Biochemist: This site on Cas2, a CRISPR-associated protein from Bacillota, mixes greasy side chains with charged ones and stretches of exposed loop. How does a nanobody cover the nonpolar parts without burying polar groups that then have no partner? Here are the sequences, each numbered sequentially, with no antibody scheme.

Target: MTTYLISYDLMDKDKNYDGVAEAIKSCSTGVWCRPLASVFLIESYLSAQEISNAIKAKVDADDKWLVIEVKNNKYGVLKRDMWEYMNKNMFI

Starting nanobody: QVQLQESGGGLVQAGGSLRLSCVASGRVTSSFLFVWFRQAPGKERKFVAAINRGRPIYAESVKGRFTISRDNAKNTVHLQMNSLKPEDTAVYYCHSRDLVTNEEYWGKGTQVTVSS

This is the structural model for those sequences.
């Protein structure tokens, strides 16, 4: 089981942001969070390619996205409850 | 304590079907994630399918052939395996995690053998 960071740029403001978000969440075990507007952290049994394929089904040819495996070496400025969620439920 | 017991394994010819069951005994809630793994001899244990709150996830190698489902009233998870191939031969394990407490549970496994 793997933790991924997922980030995406949809080129048109009328794009299917909700459909992309639902595809990302549906790839997860149910353990996920959205620390930034266009960034998800998810726990998944799927490969990066399988997750990318699920995103591809919801985007247009000019959109960009990244799926990358990450480890528990993290720092930054986020709300306290976001850090508490990650520390309790992710990288376990 | 939660205990998991798998059943429904056996020998089947290629192209056939089997239905595995995992019965969870003890206090099981909607926060429980259920997972099927499989392990062929000499190989690492691999993900097959998972279900969380009715949302299924499948490994690419089984998508379209296997269906995972959960009967909450009976605390039972099923894996319907259709169009079986010899490469599906493995011991199949039921695994569960309580997503609130992060406690994990494993069954003892059930053998599935697909002959050509």
């Amino acid at each position: 089981m793997t933790t991924y960071l997922i980030s995406y740029d949809l080129m048109d403001k009328d794009k299917n942001y909700d459909g992309v978000a639902e595809a990302i969440k549906s790839c997860s075990t149910g353990v996920w969070c959205r620390p930034l507007a266009s960034v998800f952290l998810i726990e998944s049994y799927l490969s990066a390619q399988e997750i990318s394929n699920a995103i591809k089904a919801k985007v247009d040819a000019d959109d960009k996205w990244l799926v990358i495996e990450v480890k528990n070496n993290k720092y930054g400025v986020l709300k306290r409850d976001m850090w508490e969620y990650m520390n309790k439920n992710m990288f376990i | 304590q939660v205990q998991l017991q798998e059943s429904g394994g056996g020998l089947v010819q290629a192209g056939g079907s089997l239905r595995l069951s995992c019965v969870a005994s003890g206090r099981v809630t909607s926060s429980f994630l259920f997972v099927w793994f499989r392990q062929a001899p000499g190989k690492e244990r691999k993900f097959v399918a998972a279900i969380n709150r009715g949302r299924p996830i499948y490994a690419e190698s089984v998508k379209g052939r296997f269906t995972i489902s959960r009967d909450n009233a009976k605390n039972t998870v099923h894996l319907q395996m259709n169009s079986l191939k010899p490469e599906d031969t493995a011991v199949y394990y039921c695994h569960s995690r309580d997503l609130v407490t992060n406690e994990e549970y494993w069954g003892k496994g059930t053998q599935v053998t697909v002959s050509s």

Structural biologist: The structures and binding changes are all computed predictions, not measurements. In the starting model, the binder's Val35, Phe37, Phe47 and Ala50 gather around the target's Tyr45, while CDR3 reaches toward the target's Glu43 and C-terminal end. Each design is built on the best so far, the reference, and compared with it.

Biochemist: Is Val35Tyr a stronger binder than the reference?

Structural biologist: No, it is predicted to be far weaker. Val35, in CDR1, rests against the target's Tyr45, and with tyrosine there the complex has no reliable placement. A large ring probably doesn't fit where the binder's phenylalanines already flank Tyr45.

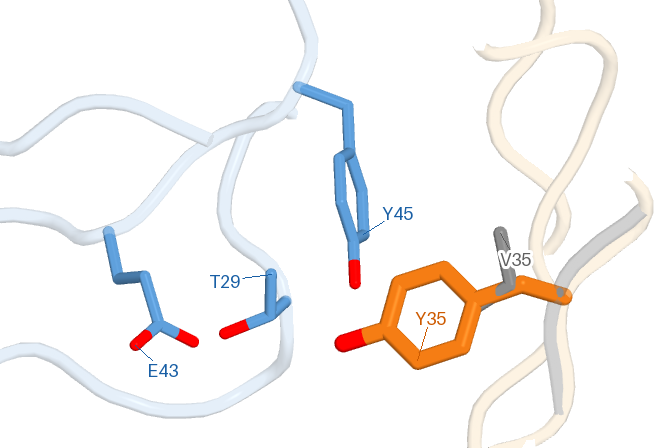
Val35Tyr overlaid on the reference pose near target Thr29, Glu43 and Tyr45, with the old side chain gray, the new one orange and target residues blue. Each close-up shows one of several predicted models, with close polar atoms joined by dashes; a bond that most other predictions lack is treated as absent in the text.

Biochemist: Is Asn102Glu worth pursuing for binding?

Structural biologist: No, it is expected to bind far worse. Asn102, in CDR3, hydrogen-bonds to the backbone of the target's Lys88 and lies against its Ile92. The variant has no dependable pose. Glutamate is longer, charged and unable to donate a hydrogen bond, any of which might spoil that arrangement.

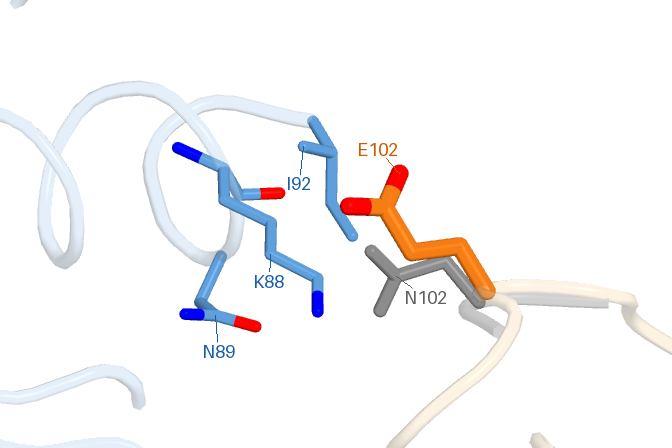
Asn102Glu overlaid on the reference pose, with target Lys88, Asn89 and Ile92.

Biochemist: How does Ile57Trp look for binding?

Structural biologist: Poor; predicted binding deteriorates sharply. Ile57, in CDR2, makes a nonpolar contact with the target's Leu46, whereas the tryptophan design cannot be placed with confidence. Both side chains are hydrophobic, so I suspect the indole's bulk.

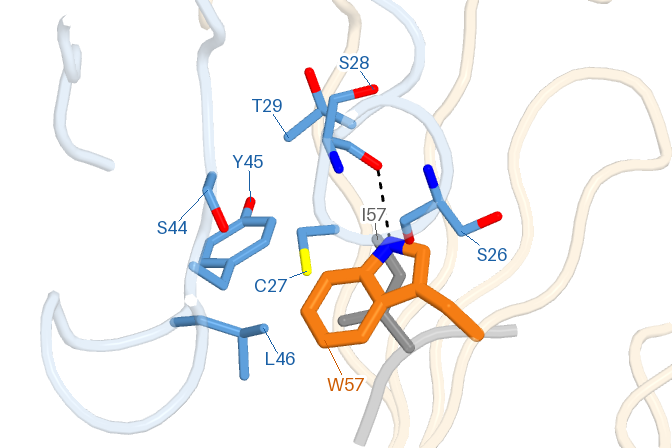
Ile57Trp among target Ser26 through Thr29 and Ser44 through Leu46.

Biochemist: If we make Leu33Phe, do we lose affinity?

Structural biologist: Yes, computed affinity falls a long way. Leu33, in CDR1, sits against the target's Thr29, and phenylalanine leaves the docking uncertain. A broad, rigid ring may be unable to follow the surface as leucine does.

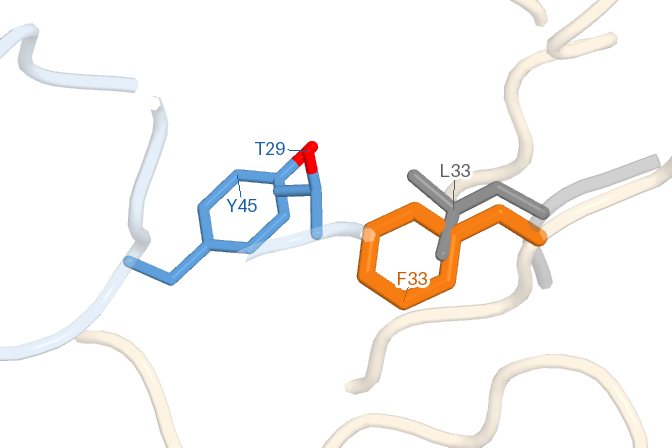
Leu33Phe beside target Thr29 and Tyr45.

Biochemist: Is Arg97Gly a gain-of-affinity replacement?

Structural biologist: No, it greatly reduces predicted affinity. Arg97, in CDR3, forms a salt bridge with the target's Glu43 and leans on its Met1 and Ile92. Glycine has no side chain for either job and may also loosen the loop. No convincing pose emerges.

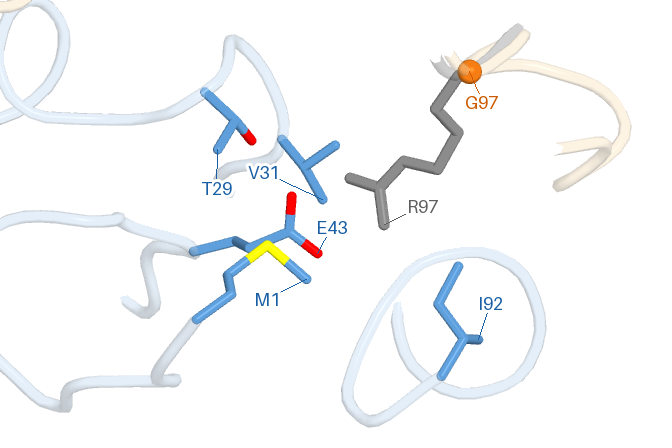
Arg97Gly overlaid on the reference pose, with target Met1, Thr29, Val31, Glu43 and Ile92.

Biochemist: Is Arg97Ala a stronger binder than the reference?

Structural biologist: No, it is modelled as far weaker, again without a settled pose. Alanine restrains the backbone more than glycine, so loop flexibility alone is an unlikely explanation. Its methyl group offers neither arginine's reach nor a charge to pair with the target's Glu43.

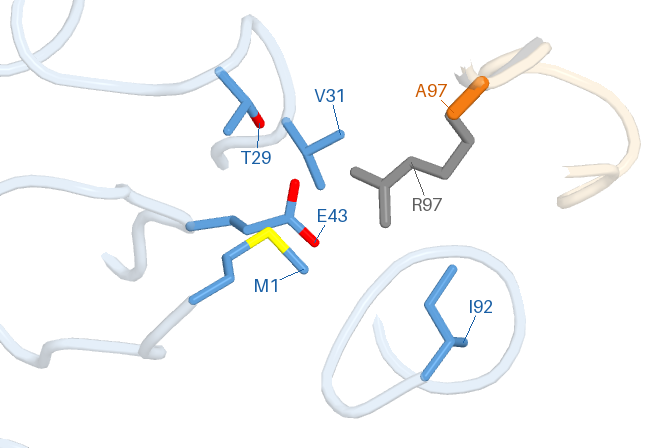
Arg97Ala overlaid on the reference pose, with target Met1, Thr29, Val31, Glu43 and Ile92.

Biochemist: Is Leu99Ile worth pursuing?

Structural biologist: No, the prediction is much worse binding. Leu99, in CDR3, only grazes the target's Thr29, Val31 and Asn89, yet its isomer gives no trustworthy pose. Such faint contacts don't explain so large a drop. Branching next to the backbone might disturb the loop, but that is a guess.

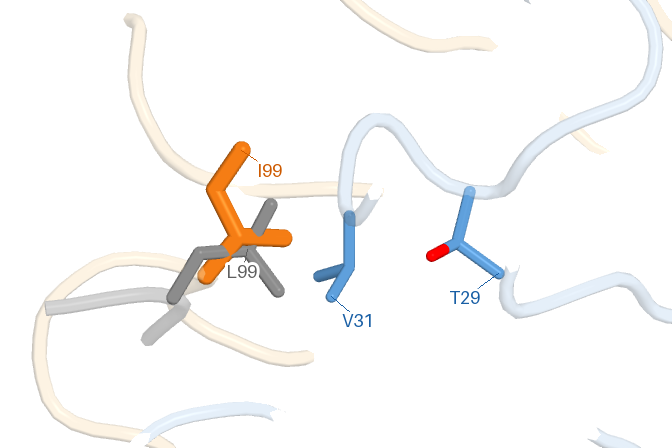
Leu99Ile beside target Thr29 and Val31.

Biochemist: How does Asn102Val look?

Structural biologist: Poor; modelled binding deteriorates, though less than with glutamate, and the placement is uncertain. Valine could in principle sit against the target's Ile92, but its side chain cannot reproduce asparagine's hydrogen bond to the Lys88 backbone. Both replacements point to a need for the amide.

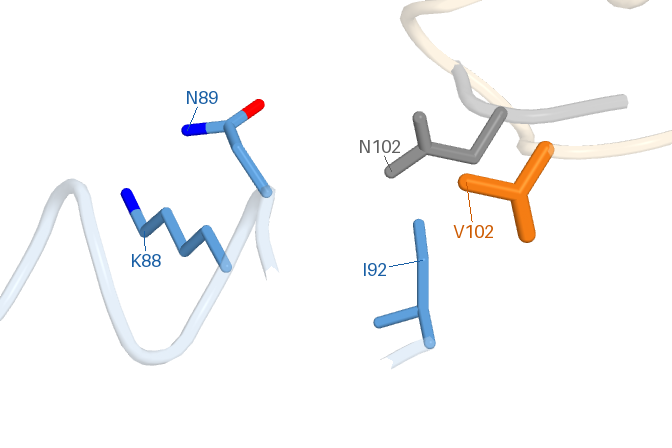
Asn102Val near target Lys88, Asn89 and Ile92.

Biochemist: If we make Leu99Gln, do we lose affinity?

Structural biologist: Yes, predicted affinity falls. Like leucine, glutamine only brushes the target's Thr29 and Val31, and it skims Glu43 in place of Asn89. Its amide gains no hydrogen bond, while the binder's Asn102 loses its bond to the target's Lys88 backbone. The cost may therefore be paid elsewhere in the loop.

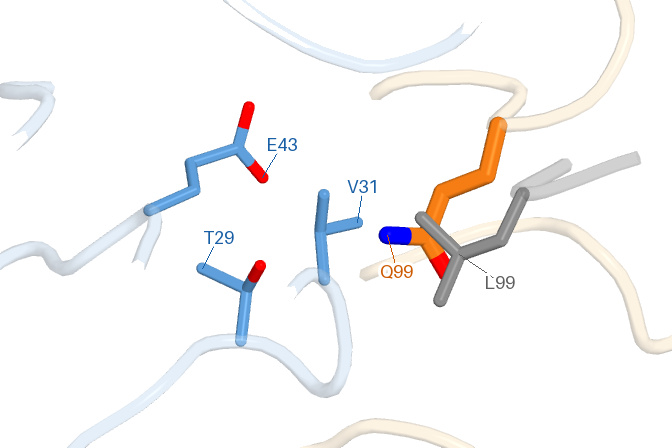
Leu99Gln near target Thr29, Val31 and Glu43.

Biochemist: Is Arg97Leu a gain-of-affinity replacement?

Structural biologist: No, it cuts computed affinity steeply and leaves no reliable pose. Leucine retains some of the hydrocarbon that arginine lays against the target's Met1 and Ile92, but cannot pair with Glu43. Taken with glycine and alanine, that suggests the position needs positive charge, length or both.

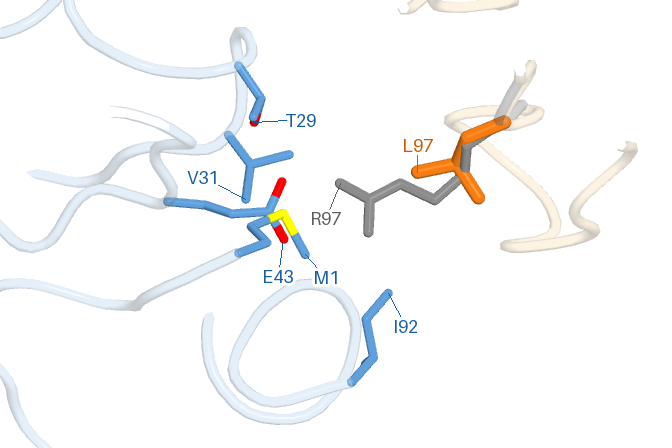
Arg97Leu overlaid on the reference pose, with target Met1, Thr29, Val31, Glu43 and Ile92.

Biochemist: Is Asn52Tyr a stronger binder than the reference?

Structural biologist: Yes, it is predicted to be stronger. Asn52, in CDR2, hydrogen-bonds to the backbone of the target's Thr29. Tyrosine gives that up and lies against the target's Gly30, whose lack of a side chain lets a ring approach the backbone closely. The binder's Leu99 now also meets Gly30, while Arg97 loses touch with the target's Met1. Better coverage of this loop seems to outweigh the lost bond. This design becomes the reference.

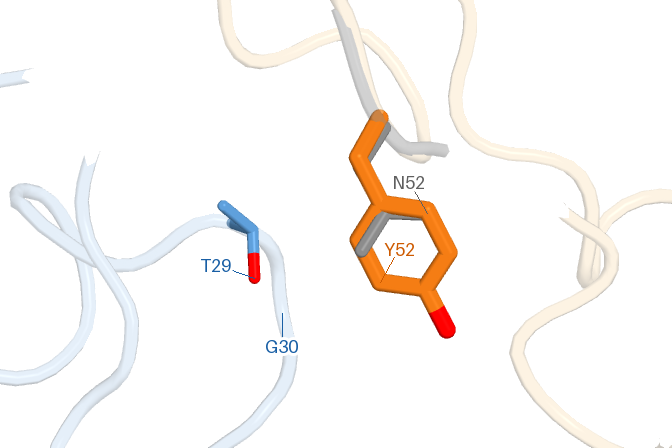
Asn52Tyr beside target Thr29 and Gly30.

Biochemist: With Tyr52 in place, is Arg97Gly worth pursuing?

Structural biologist: No, it is expected to bind worse than the new reference. Arginine there still pairs with the target's Glu43 and touches Ile92. Glycine holds no consistent contact with the target, and the nanobody docks differently, which suggests that Arg97 helps set its orientation.

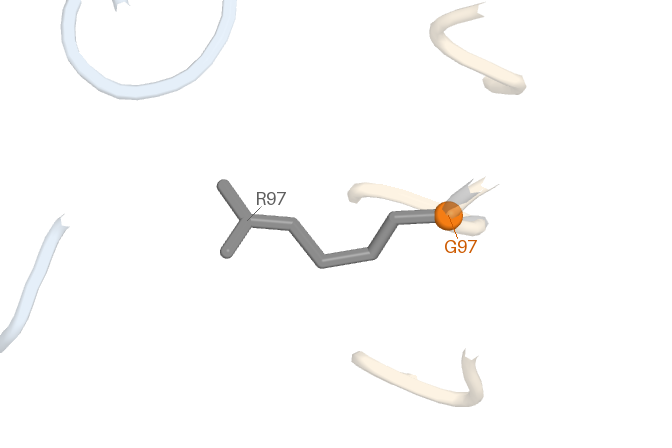
Arg97Gly with the reference binder overlaid on the new pose, where no target residue is near enough to draw.

Biochemist: How does Leu33Ile look for binding?

Structural biologist: Poor; predicted binding deteriorates. Isoleucine touches the target's Thr29 just as leucine does, but the binder's Leu99 loses its contact with the target's Gly30. Moving the branch may nudge neighboring side chains. Along with the phenylalanine result, this implies that shape matters here beyond simple hydrophobicity.

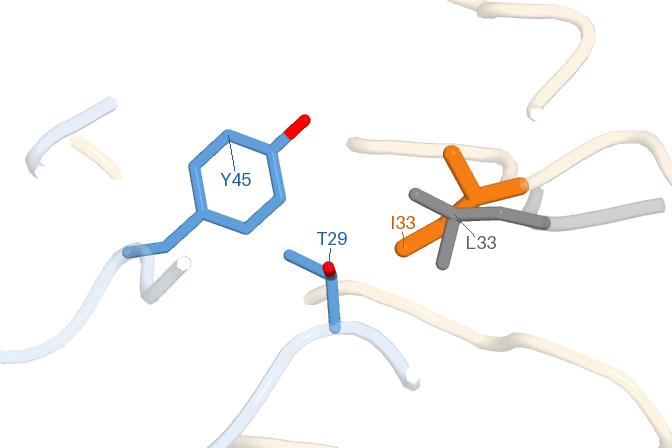
Leu33Ile beside target Thr29 and Tyr45.

Biochemist: If we make Leu99His, do we lose affinity?

Structural biologist: No, the prediction is that we gain it. In the reference, Leu99 rests on the target's Gly30 and Val31. Histidine keeps the Val31 contact and trades the one with Gly30 for a hydrogen bond to the backbone of Thr29, the residue Asn52 originally bonded to. Its ring plausibly holds a polar nitrogen in position while presenting a flat face for packing. Glutamine makes no such bond, so polarity alone may not suffice, although that design lacks Tyr52. The reference now carries Asn52Tyr + Leu99His.

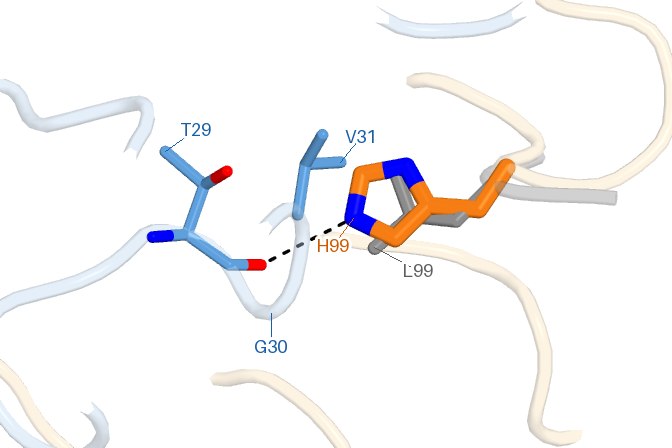
Leu99His beside target Thr29, Gly30 and Val31.

Biochemist: Is Asn102Ile a gain-of-affinity replacement?

Structural biologist: No, it reduces modelled affinity. Isoleucine keeps asparagine's contact with the target's Ile92 but loses the hydrogen bond to the Lys88 backbone. The binder's Ala50 picks up a contact with the target's Tyr45, apparently too little to compensate. As with glutamate and valine, the missing amide is the likely problem.

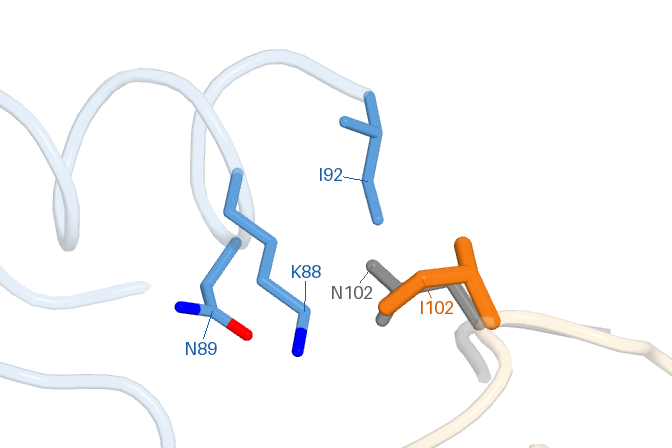
Asn102Ile near target Lys88, Asn89 and Ile92.

Biochemist: Is His95Tyr a stronger binder than the reference?

Structural biologist: No, the two are predicted to be about equivalent. At this position, at the base of CDR3, either ring makes only glancing contact with the target's Tyr45. The backbone of the binder's Val100 gains a hydrogen bond to the target's Lys88, with no evident benefit overall. The reference keeps His95.

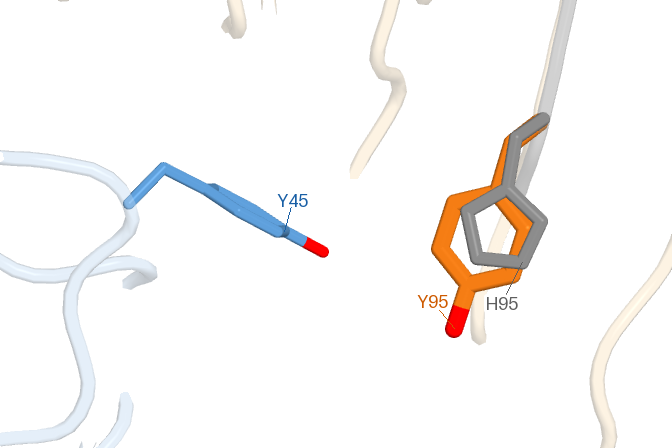
His95Tyr beside target Tyr45.

Biochemist: Which design comes out best overall?

Structural biologist: Asn52Tyr + Leu99His. It is predicted to bind far better than the starting nanobody, although confidence in its modelled interface is only moderate.

Its sequence is: QVQLQESGGGLVQAGGSLRLSCVASGRVTSSFLFVWFRQAPGKERKFVAAIYRGRPIYAESVKGRFTISRDNAKNTVHLQMNSLKPEDTAVYYCHSRDHVTNEEYWGKGTQVTVSS

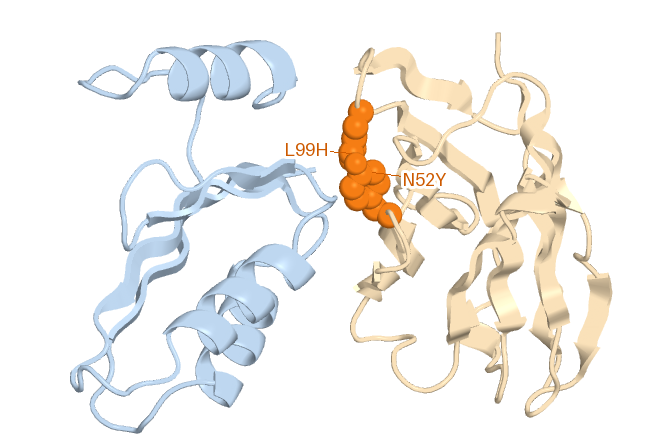
The whole final complex, with the target pale blue, the binder pale orange and the side chains that differ from the start as orange spheres.

Biochemist: So what does this target want from a binder?

Structural biologist: The predictions favor close coverage of the target's Thr29, Gly30 and Val31. On the binder, that means leucine at 33, a tyrosine ring at 52 lying over Thr29 and Gly30, and histidine at 99 bonding to the backbone while touching Val31. They also favor long, positively charged arginine at 97 for the target's Glu43, and asparagine's small amide at 102 for its Lys88 backbone and neighboring Ile92.

The nonpolar patch appears to suit compact aliphatic side chains: Val35 on the target's Tyr45, and Ile57 on its Leu46. The binder's framework Phe37 and Phe47 also meet Tyr45, its Arg55 pairs with the target's Glu22, and its Glu60 makes a backbone hydrogen bond with the target's Glu50 despite their like charges. None of those positions is varied, so their importance is untested.

The predictions argue against larger aromatics at binder positions 33, 35 and 57, isoleucine at 33 or 99, glutamine at 99, shorter uncharged residues at 97, and acidic or aliphatic ones at 102. They favor added rings where these can lie along the exposed loop around the target's Gly30, with the salt bridge to Glu43 and the hydrogen bond to Lys88 left intact.